Client: My target is the ribosomal silencing factor RsfS from unclassified Chloroflexota: MESTDLARKVAEIAADKKASDIVLLDIGRLTTIADYFVICNGNSERQLKAITDDVLEKLKKDDGIAPLHIEGTEGSGWILLDYGSVIVHVFTPTERQYYKLESIWSEAPVVLRIL

My starting design is a 70-residue minibinder: GKEEAKKEIKELAEKLVEDLLKMVMVAVENALESEDKEKGAERVEFAARVAGRIFELQLPRIVRKVLAKQ

Here is the predicted structure of the unmutated complex.
């Protein structure tokens, strides 16, 4: 599965789970961290968990893909799913503003934005 | 050659570290300005943990990509 297809699928799953302010950033030319970031908001611990669980479940069921690493919990306000070439960030709005990942890579092309 | 590959890996690894440090330093700078020092420290710890994990996973990927060019 190509990293572009993976990133777009994650964004669609997040949107279906009512994540807000979903941004897909093409960071691969700016950094060696990953090819894409998918960044989105959940408004509660329950929603952070729901978005995260659905991404994990659907990628495993549909594509046979598991993350290399998971960091954080719904209680931390930032859950990271590392799929290697694609890194998924599920934030509360407070934590998203605090860490400012988008500012660090502000020159990255925005492939997709779903409000 | 081997020397060219070593140099390229080093440059990419240094860039990786630099980028991860930028991420961590945002948390550090915010913690220095925060009135809640305990929460600020927790956020720095979390950012550092994220950076460490990304480094651990991405460095082998960098090496594999450079060696595939050989």
């Amino acid at each position: 599965m190509e990293s572009t297809d993976l990133a777009r699928k994650v964004a669609e799953i997040a949107a279906d789970k009512k994540a807000s302010d979903i941004v897909l950033l093409d960071i691969g030319r700016l950094t060696t961290i990953a090819d894409y970031f998918v960044i989105c908001n959940g408004n509660s611990e329950r929603q952070l968990k729901a978005i995260t669980d659905d991404v994990l479940e659907k990628l495993k069921k549909d594509d046979g893909i598991a993350p290399l690493h998971i960091e954080g919990t719904e209680g931390s306000g930032w859950i990271l799913l590392d799929y290697g070439s694609v890194i998924v960030h599920v934030f509360t709005p407070t934590e998203r503003q605090y860490y400012k990942l988008e500012s660090i890579w502000s020159e990255a092309p925005v492939v997709l934005r779903i409000l | 050659g081997k020397e060219e590959a070593k140099k390229e890996i080093k440059e990419l690894a240094e860039k990786l570290v630099e980028d991860l440090l930028k991420m961590v330093m945002v948390a550090v700078e915010n913690a220095l300005e925060s009135e809640d020092k305990e929460k600020g420290a927790e956020r720095v710890e979390f950012a550092a943990r994220v950076a460490g994990r990304i480094f651990e996973l991405q460095l082998p990927r960098i090496v594999r990509k450079v060696l595939a060019k050989q």

What does the site look like?

Consultant: Two binder helices share it. Helix 1 runs past the target's Thr31 to Ile33 loop and on to its Leu101, Ile104, Tyr98 and Tyr99. Helix 2 crosses target strands bearing Leu68, His69, Glu71, Trp78 and Leu80, with Asp82 nearby. All structures and binding effects here are computed, not measured.

Client: Consider Arg43His in the binder. Does it raise, lower, or preserve binding?

Consultant: It is predicted to lower it. Arg43, on helix 2, forms a salt bridge with target Glu95, lies against Tyr98 and Tyr99, and has a backbone hydrogen bond to Tyr99. Histidine still touches both rings but loses that bond and trades the bridge for a hydrogen bond, probably a poorer match for the acid.

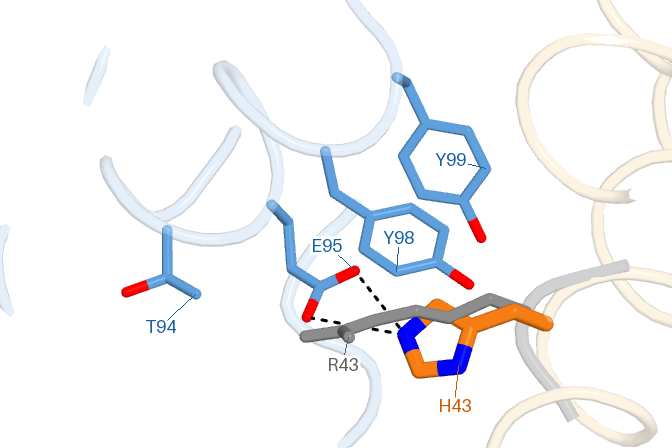
Arg43His, with the old side chain gray, the new one orange, and target Glu95, Tyr98 and Tyr99 blue. These views use one predicted model apiece and draw its polar contacts as dashes; the text counts only contacts that most of the models share.

Client: Tell me whether Asp19Leu + Gly40Tyr + Arg43Leu affects binding.

Consultant: It seems to: predicted binding weakens greatly, and no reliable pose emerges. Leucines cannot reproduce Asp19's hydrogen bond to target Thr31 or Arg43's salt bridge, while tyrosine adds bulk where Gly40 grazed target Tyr98. Their effects cannot be separated.

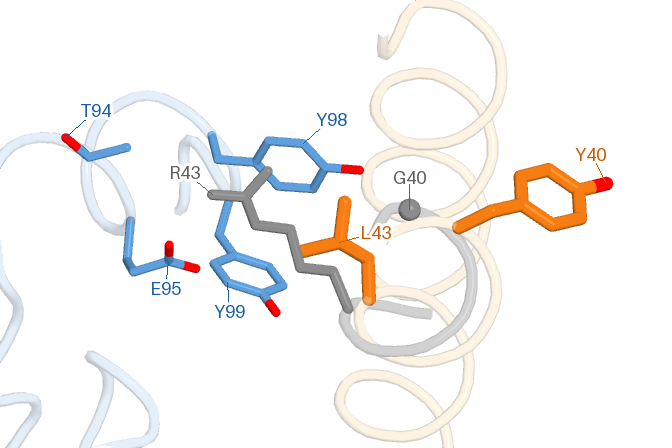
Arg43Leu and Gly40Tyr laid onto the earlier pose, near target Glu95, Tyr98 and Tyr99.

Client: Would Gln58Val hurt the binder's grip?

Consultant: Yes, it should weaken binding. Gln58, on helix 2, hydrogen-bonds to the target backbone at Ile33 and Gly84. Valine still touches Ile33 but has no polar tip to make those bonds, which likely explains the loss.

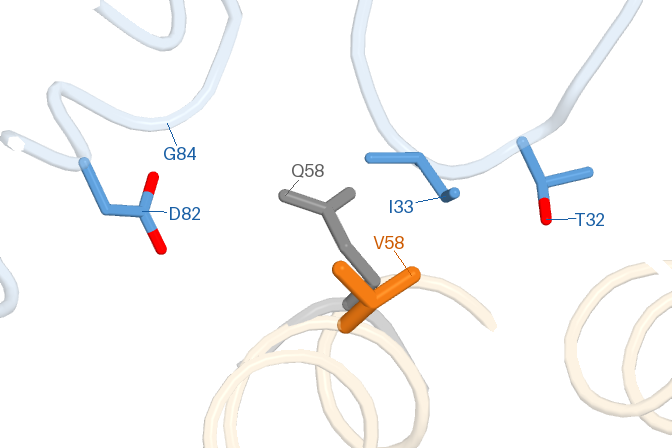
Gln58Val beside target Ile33, Asp82 and Gly84.

Client: How would Arg43Phe change the interaction?

Consultant: It is expected to weaken it sharply. No dependable complex is available to inspect, but a rigid, uncharged ring cannot pair with target Glu95 as arginine does, however suitable it might seem beside two tyrosines.

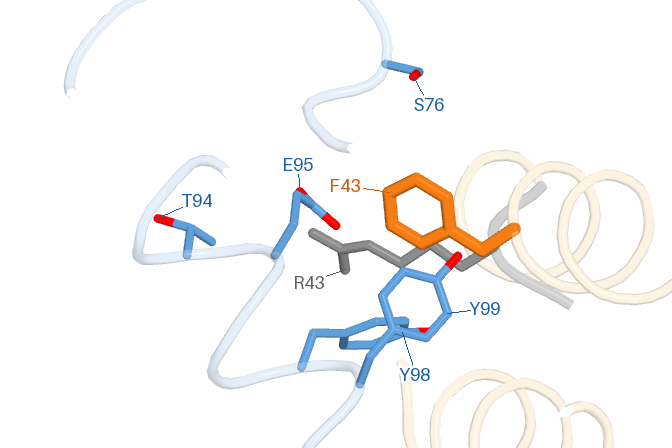
Arg43Phe near target Glu95, Tyr98 and Tyr99.

Client: Is Leu20Ile an improvement over the current lead, still the starting design?

Consultant: No, it's a large predicted step backward. Both isomers rest against target Ile33 from helix 1, and binder Arg53 even gains a salt bridge to target Glu71. The contacts don't explain this; isoleucine's branching near the backbone may suit the helix less well.

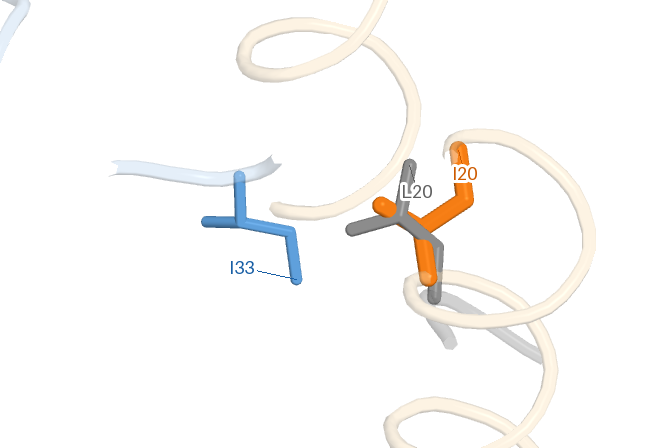
Leu20Ile beside target Ile33.

Client: Consider Asp19Tyr + Arg43Val + Ile54Trp. Does it raise, lower, or preserve binding?

Consultant: It lowers predicted binding severely, leaving no trustworthy pose. The side chains bonding to target Thr31 and Glu95 are gone, and tryptophan may crowd target Ile33 and Ile87, where Ile54 fitted. Any of these could contribute.

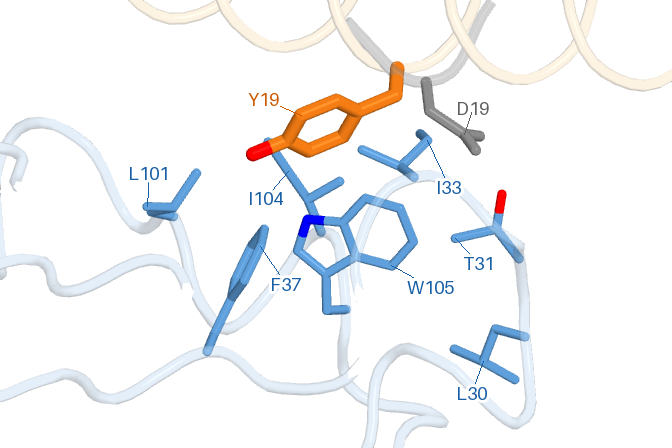
Asp19Tyr near target Thr31, Ile33 and Trp105.

Client: Tell me whether Leu57Thr affects binding.

Consultant: It seems to: modelled binding improves, making this the current lead. On helix 2, leucine simply leaned on target Leu68. Threonine keeps that contact and hydrogen-bonds to target His69 and Asp82, suggesting that a small hydroxyl suits this polar patch. Binder Arg53 also gains a salt bridge to target Glu71.

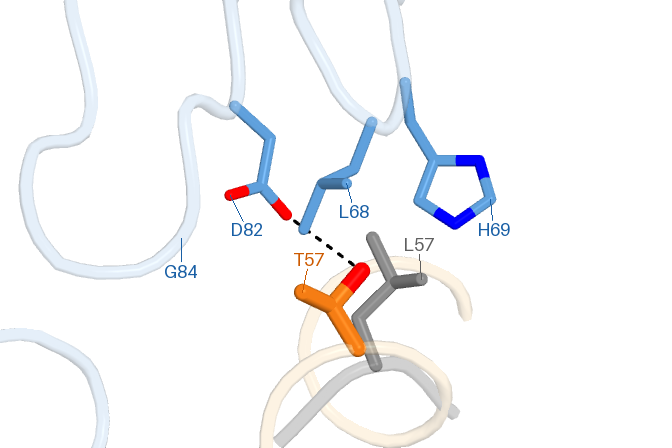
Leu57Thr with target Leu68, His69 and Asp82.

Client: Would Leu16Tyr hurt the binder's grip?

Consultant: Yes, binding is predicted to fall steeply. Either residue meets target Ile33 from helix 1, but with tyrosine, binder Asp19 loses that same isoleucine and binder Val50 loses target Leu80. Other contacts appear, so the larger ring may be shifting how the binder sits.

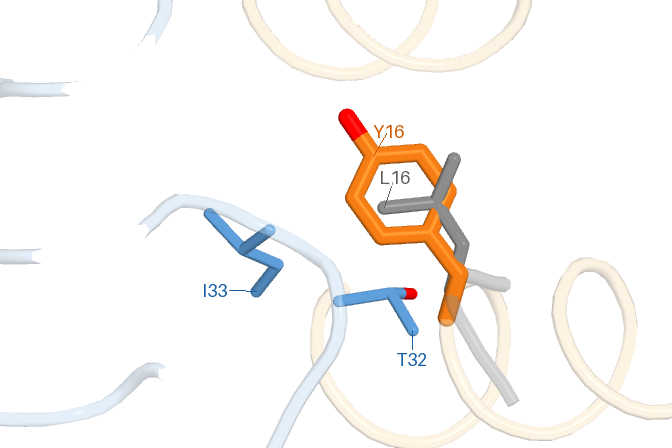
Leu16Tyr beside target Thr32 and Ile33.

Client: How would Phe46Leu change the interaction?

Consultant: It should strengthen it, and it joins Leu57Thr in the current lead. Leucine, on helix 2, covers target Glu71, Gly72 and Trp78 just as phenylalanine did. The contacts leave the gain unexplained, though a smaller side chain might fit more easily.

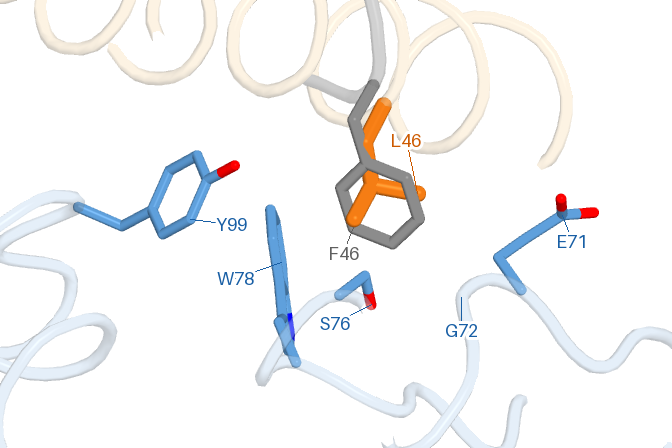
Phe46Leu with target Glu71, Gly72 and Trp78.

Client: Is Asn30Gly + Leu32Ile + Gln58Arg an improvement over the current lead?

Consultant: Yes, a predicted improvement, and all three carry forward. Arg58 keeps the bonds to the target backbone at Ile33 and Gly84 and adds a salt bridge to Asp82. Gly30 gives up a hydrogen bond to target Tyr98's backbone, and binder position 32 has no lasting contact either way. The bridge is a plausible cause, but this design doesn't isolate it.

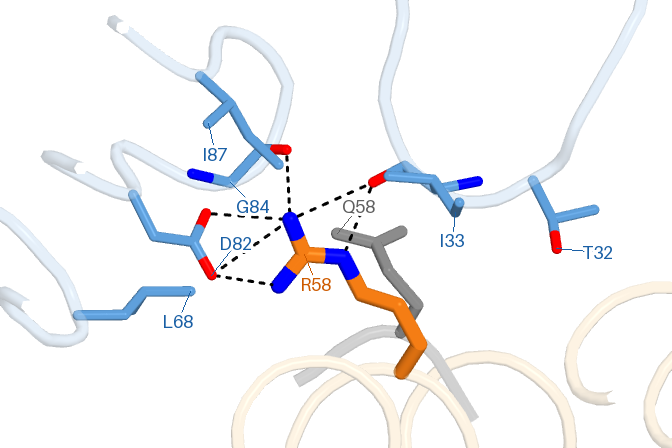
Gln58Arg with target Ile33, Asp82 and Gly84.

Client: Consider Met23Lys. Does it raise, lower, or preserve binding?

Consultant: It lowers computed binding substantially. Met23, on helix 1, nestles against target Leu101, Ile104 and Trp105. Lysine reaches the same residues, but probably pays heavily for bringing an unpaired charge into a hydrophobic patch.

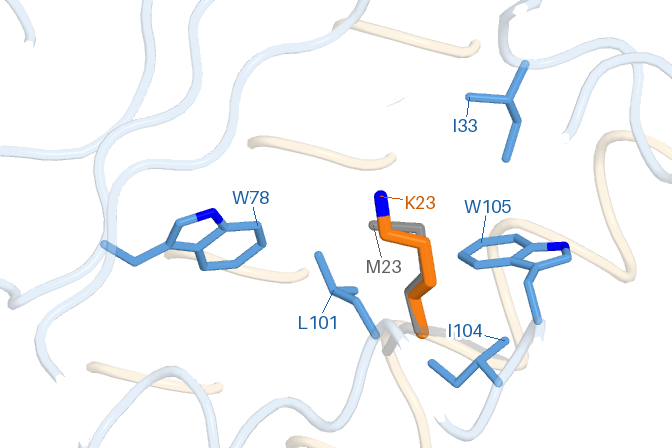
Met23Lys with target Leu101, Ile104 and Trp105.

Client: Tell me whether Arg58Ile affects binding.

Consultant: It seems to: predicted binding is far weaker. Isoleucine touches target Thr32 and Ile33 but forfeits the backbone hydrogen bonds and the bridge to target Asp82. Nonpolar contact apparently cannot replace them.

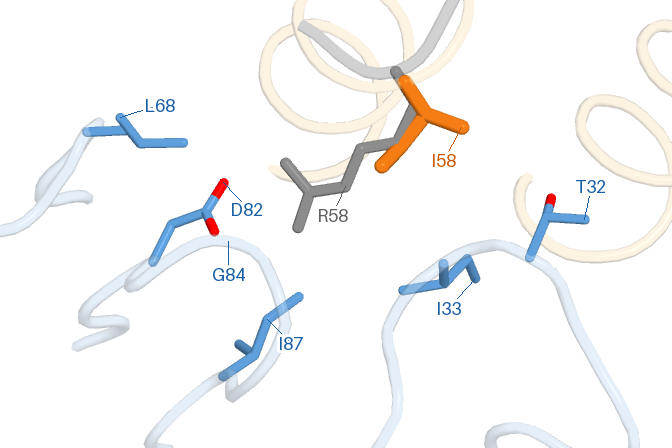
Arg58Ile near target Thr32, Ile33 and Asp82.

Client: Would Arg58Met hurt the binder's grip?

Consultant: Yes, it is expected to weaken binding greatly. Methionine touches target Ala34 and makes none of arginine's polar links, although binder Thr57 recovers a hydrogen bond to target Asp82. Length and flexibility alone seem insufficient here.

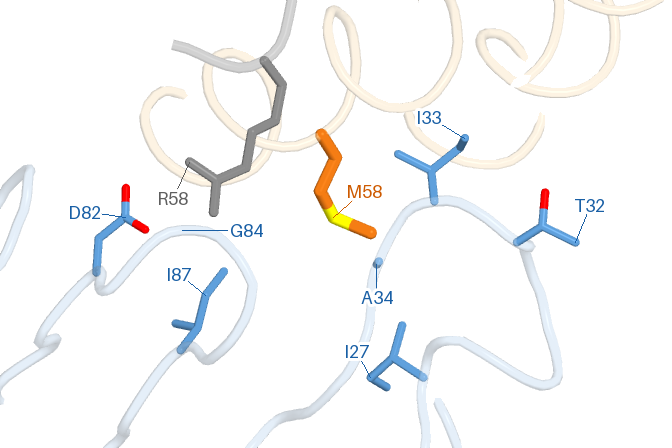
Arg58Met near target Ala34, Asp82 and Gly84.

Client: How would Arg53Pro change the interaction?

Consultant: It likely wouldn't change predicted binding, so the current lead stays. Proline retains contact with target His69 but loses the salt bridge to Glu71, suggesting that bridge is dispensable. Proline usually strains a helix, and the contacts don't show why helix 2 tolerates it.

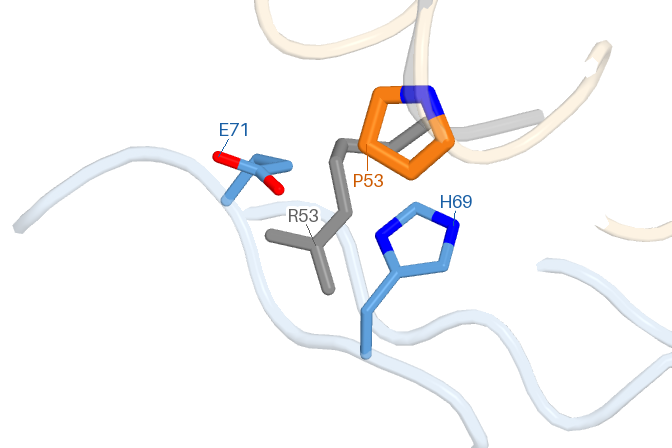
Arg53Pro beside target His69 and Glu71.

Client: Is Leu12Lys an improvement over the current lead?

Consultant: No, it's predicted to be on par, and isn't kept. By now Leu12, on helix 1, only brushes target Thr32, and lysine finds no steady partner, so there is probably little to lose or gain.

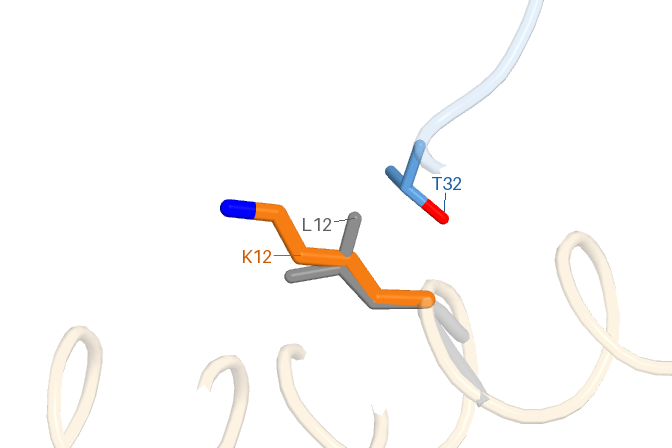
Leu12Lys near target Thr32.

Client: Consider Leu16Ile + Ala27Lys + Arg43Lys. Does it raise, lower, or preserve binding?

Consultant: It lowers predicted binding drastically, with no credible pose. Leu16 only skims the target, but Ala27 sits against target Tyr99, where lysine may not fit. Lys43 keeps the charge but lacks arginine's flat, hydrogen-bonding head. No single substitution can be blamed.

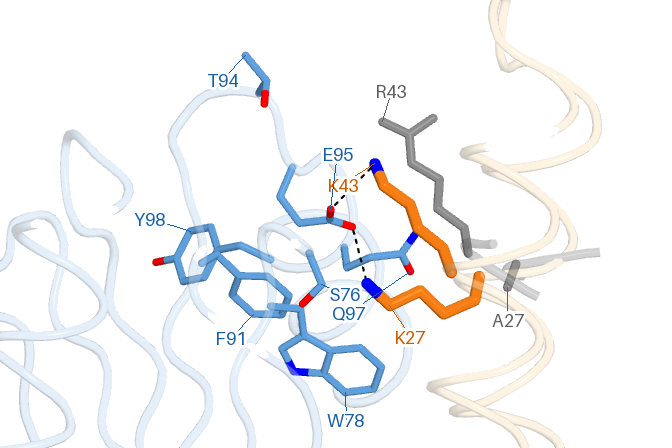
Arg43Lys and Ala27Lys near target Trp78, Glu95 and Tyr98.

Client: Tell me whether Leu12Glu + Leu16Ser + Leu20Val affects binding.

Consultant: It seems to: modelled binding weakens. Glu12 hardly reaches target Thr32, Ser16 gains a hydrogen bond to it, and Val20 still meets target Ile33. Replacing three leucines may thin the hydrophobic face of helix 1, though their individual roles are unresolved.

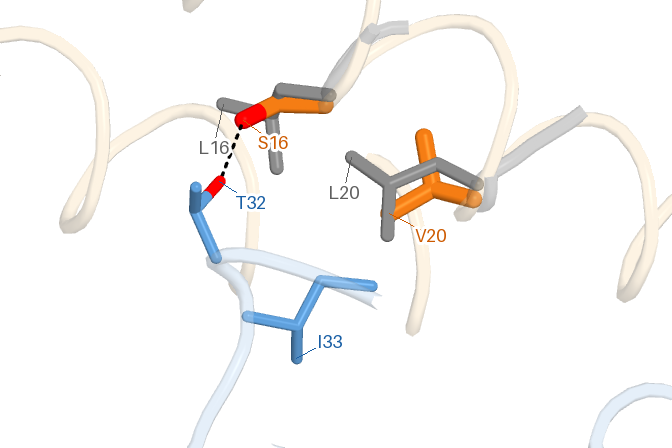
Leu16Ser and Leu20Val beside target Thr32 and Ile33.

Client: Which design comes out best overall?

Consultant: The one carrying Asn30Gly + Leu32Ile + Phe46Leu + Leu57Thr + Gln58Arg. It is predicted to bind far better than the start, with a confidently modelled interface. Its sequence is: GKEEAKKEIKELAEKLVEDLLKMVMVAVEGAIESEDKEKGAERVELAARVAGRIFETRLPRIVRKVLAKQ

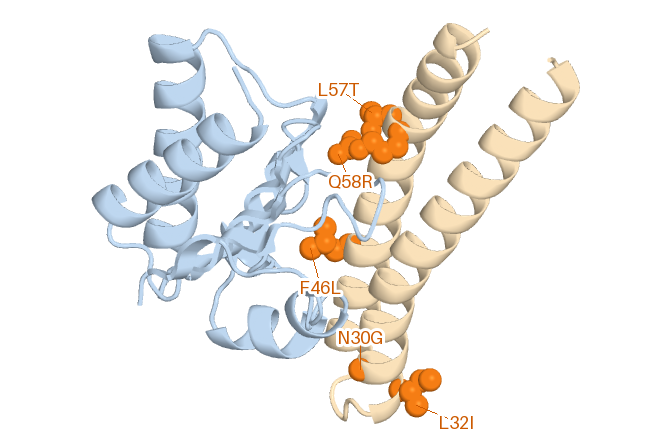
The final complex, with the target pale blue, the binder pale orange, and side chains that differ from the start as orange spheres.

Client: So what does this target want from a binder?

Consultant: The predictions favor two arginines on helix 2. Arg43 pairs with target Glu95 and lies against Tyr98 and Tyr99; every design replacing it fares worse. Arg58 reaches target Asp82 and the backbone of Ile33 and Gly84. Glutamine also makes those backbone bonds, whereas valine, isoleucine and methionine cannot, and all lose ground.

Between those anchors, they favor hydrophobic side chains of moderate size: Leu20 on target Ile33, Met23 on target Leu101, Ile104 and Trp105, and leucine over phenylalanine at 46, on target Trp78. Binder Val26, Ala27, Val50 and Ile54 complete that surface, and Asp19 bonds to target Thr31, though none is varied alone. Threonine is preferred to leucine at 57, although its hydrogen bonds are not a steady feature of the final interface.

Binder positions 12 and 53 each tolerate a substitution without gain. The predictions argue against lysine at 23, tyrosine at 16 and even the conservative-looking isoleucine at 20: touching the same target residues does not guarantee the same computed binding.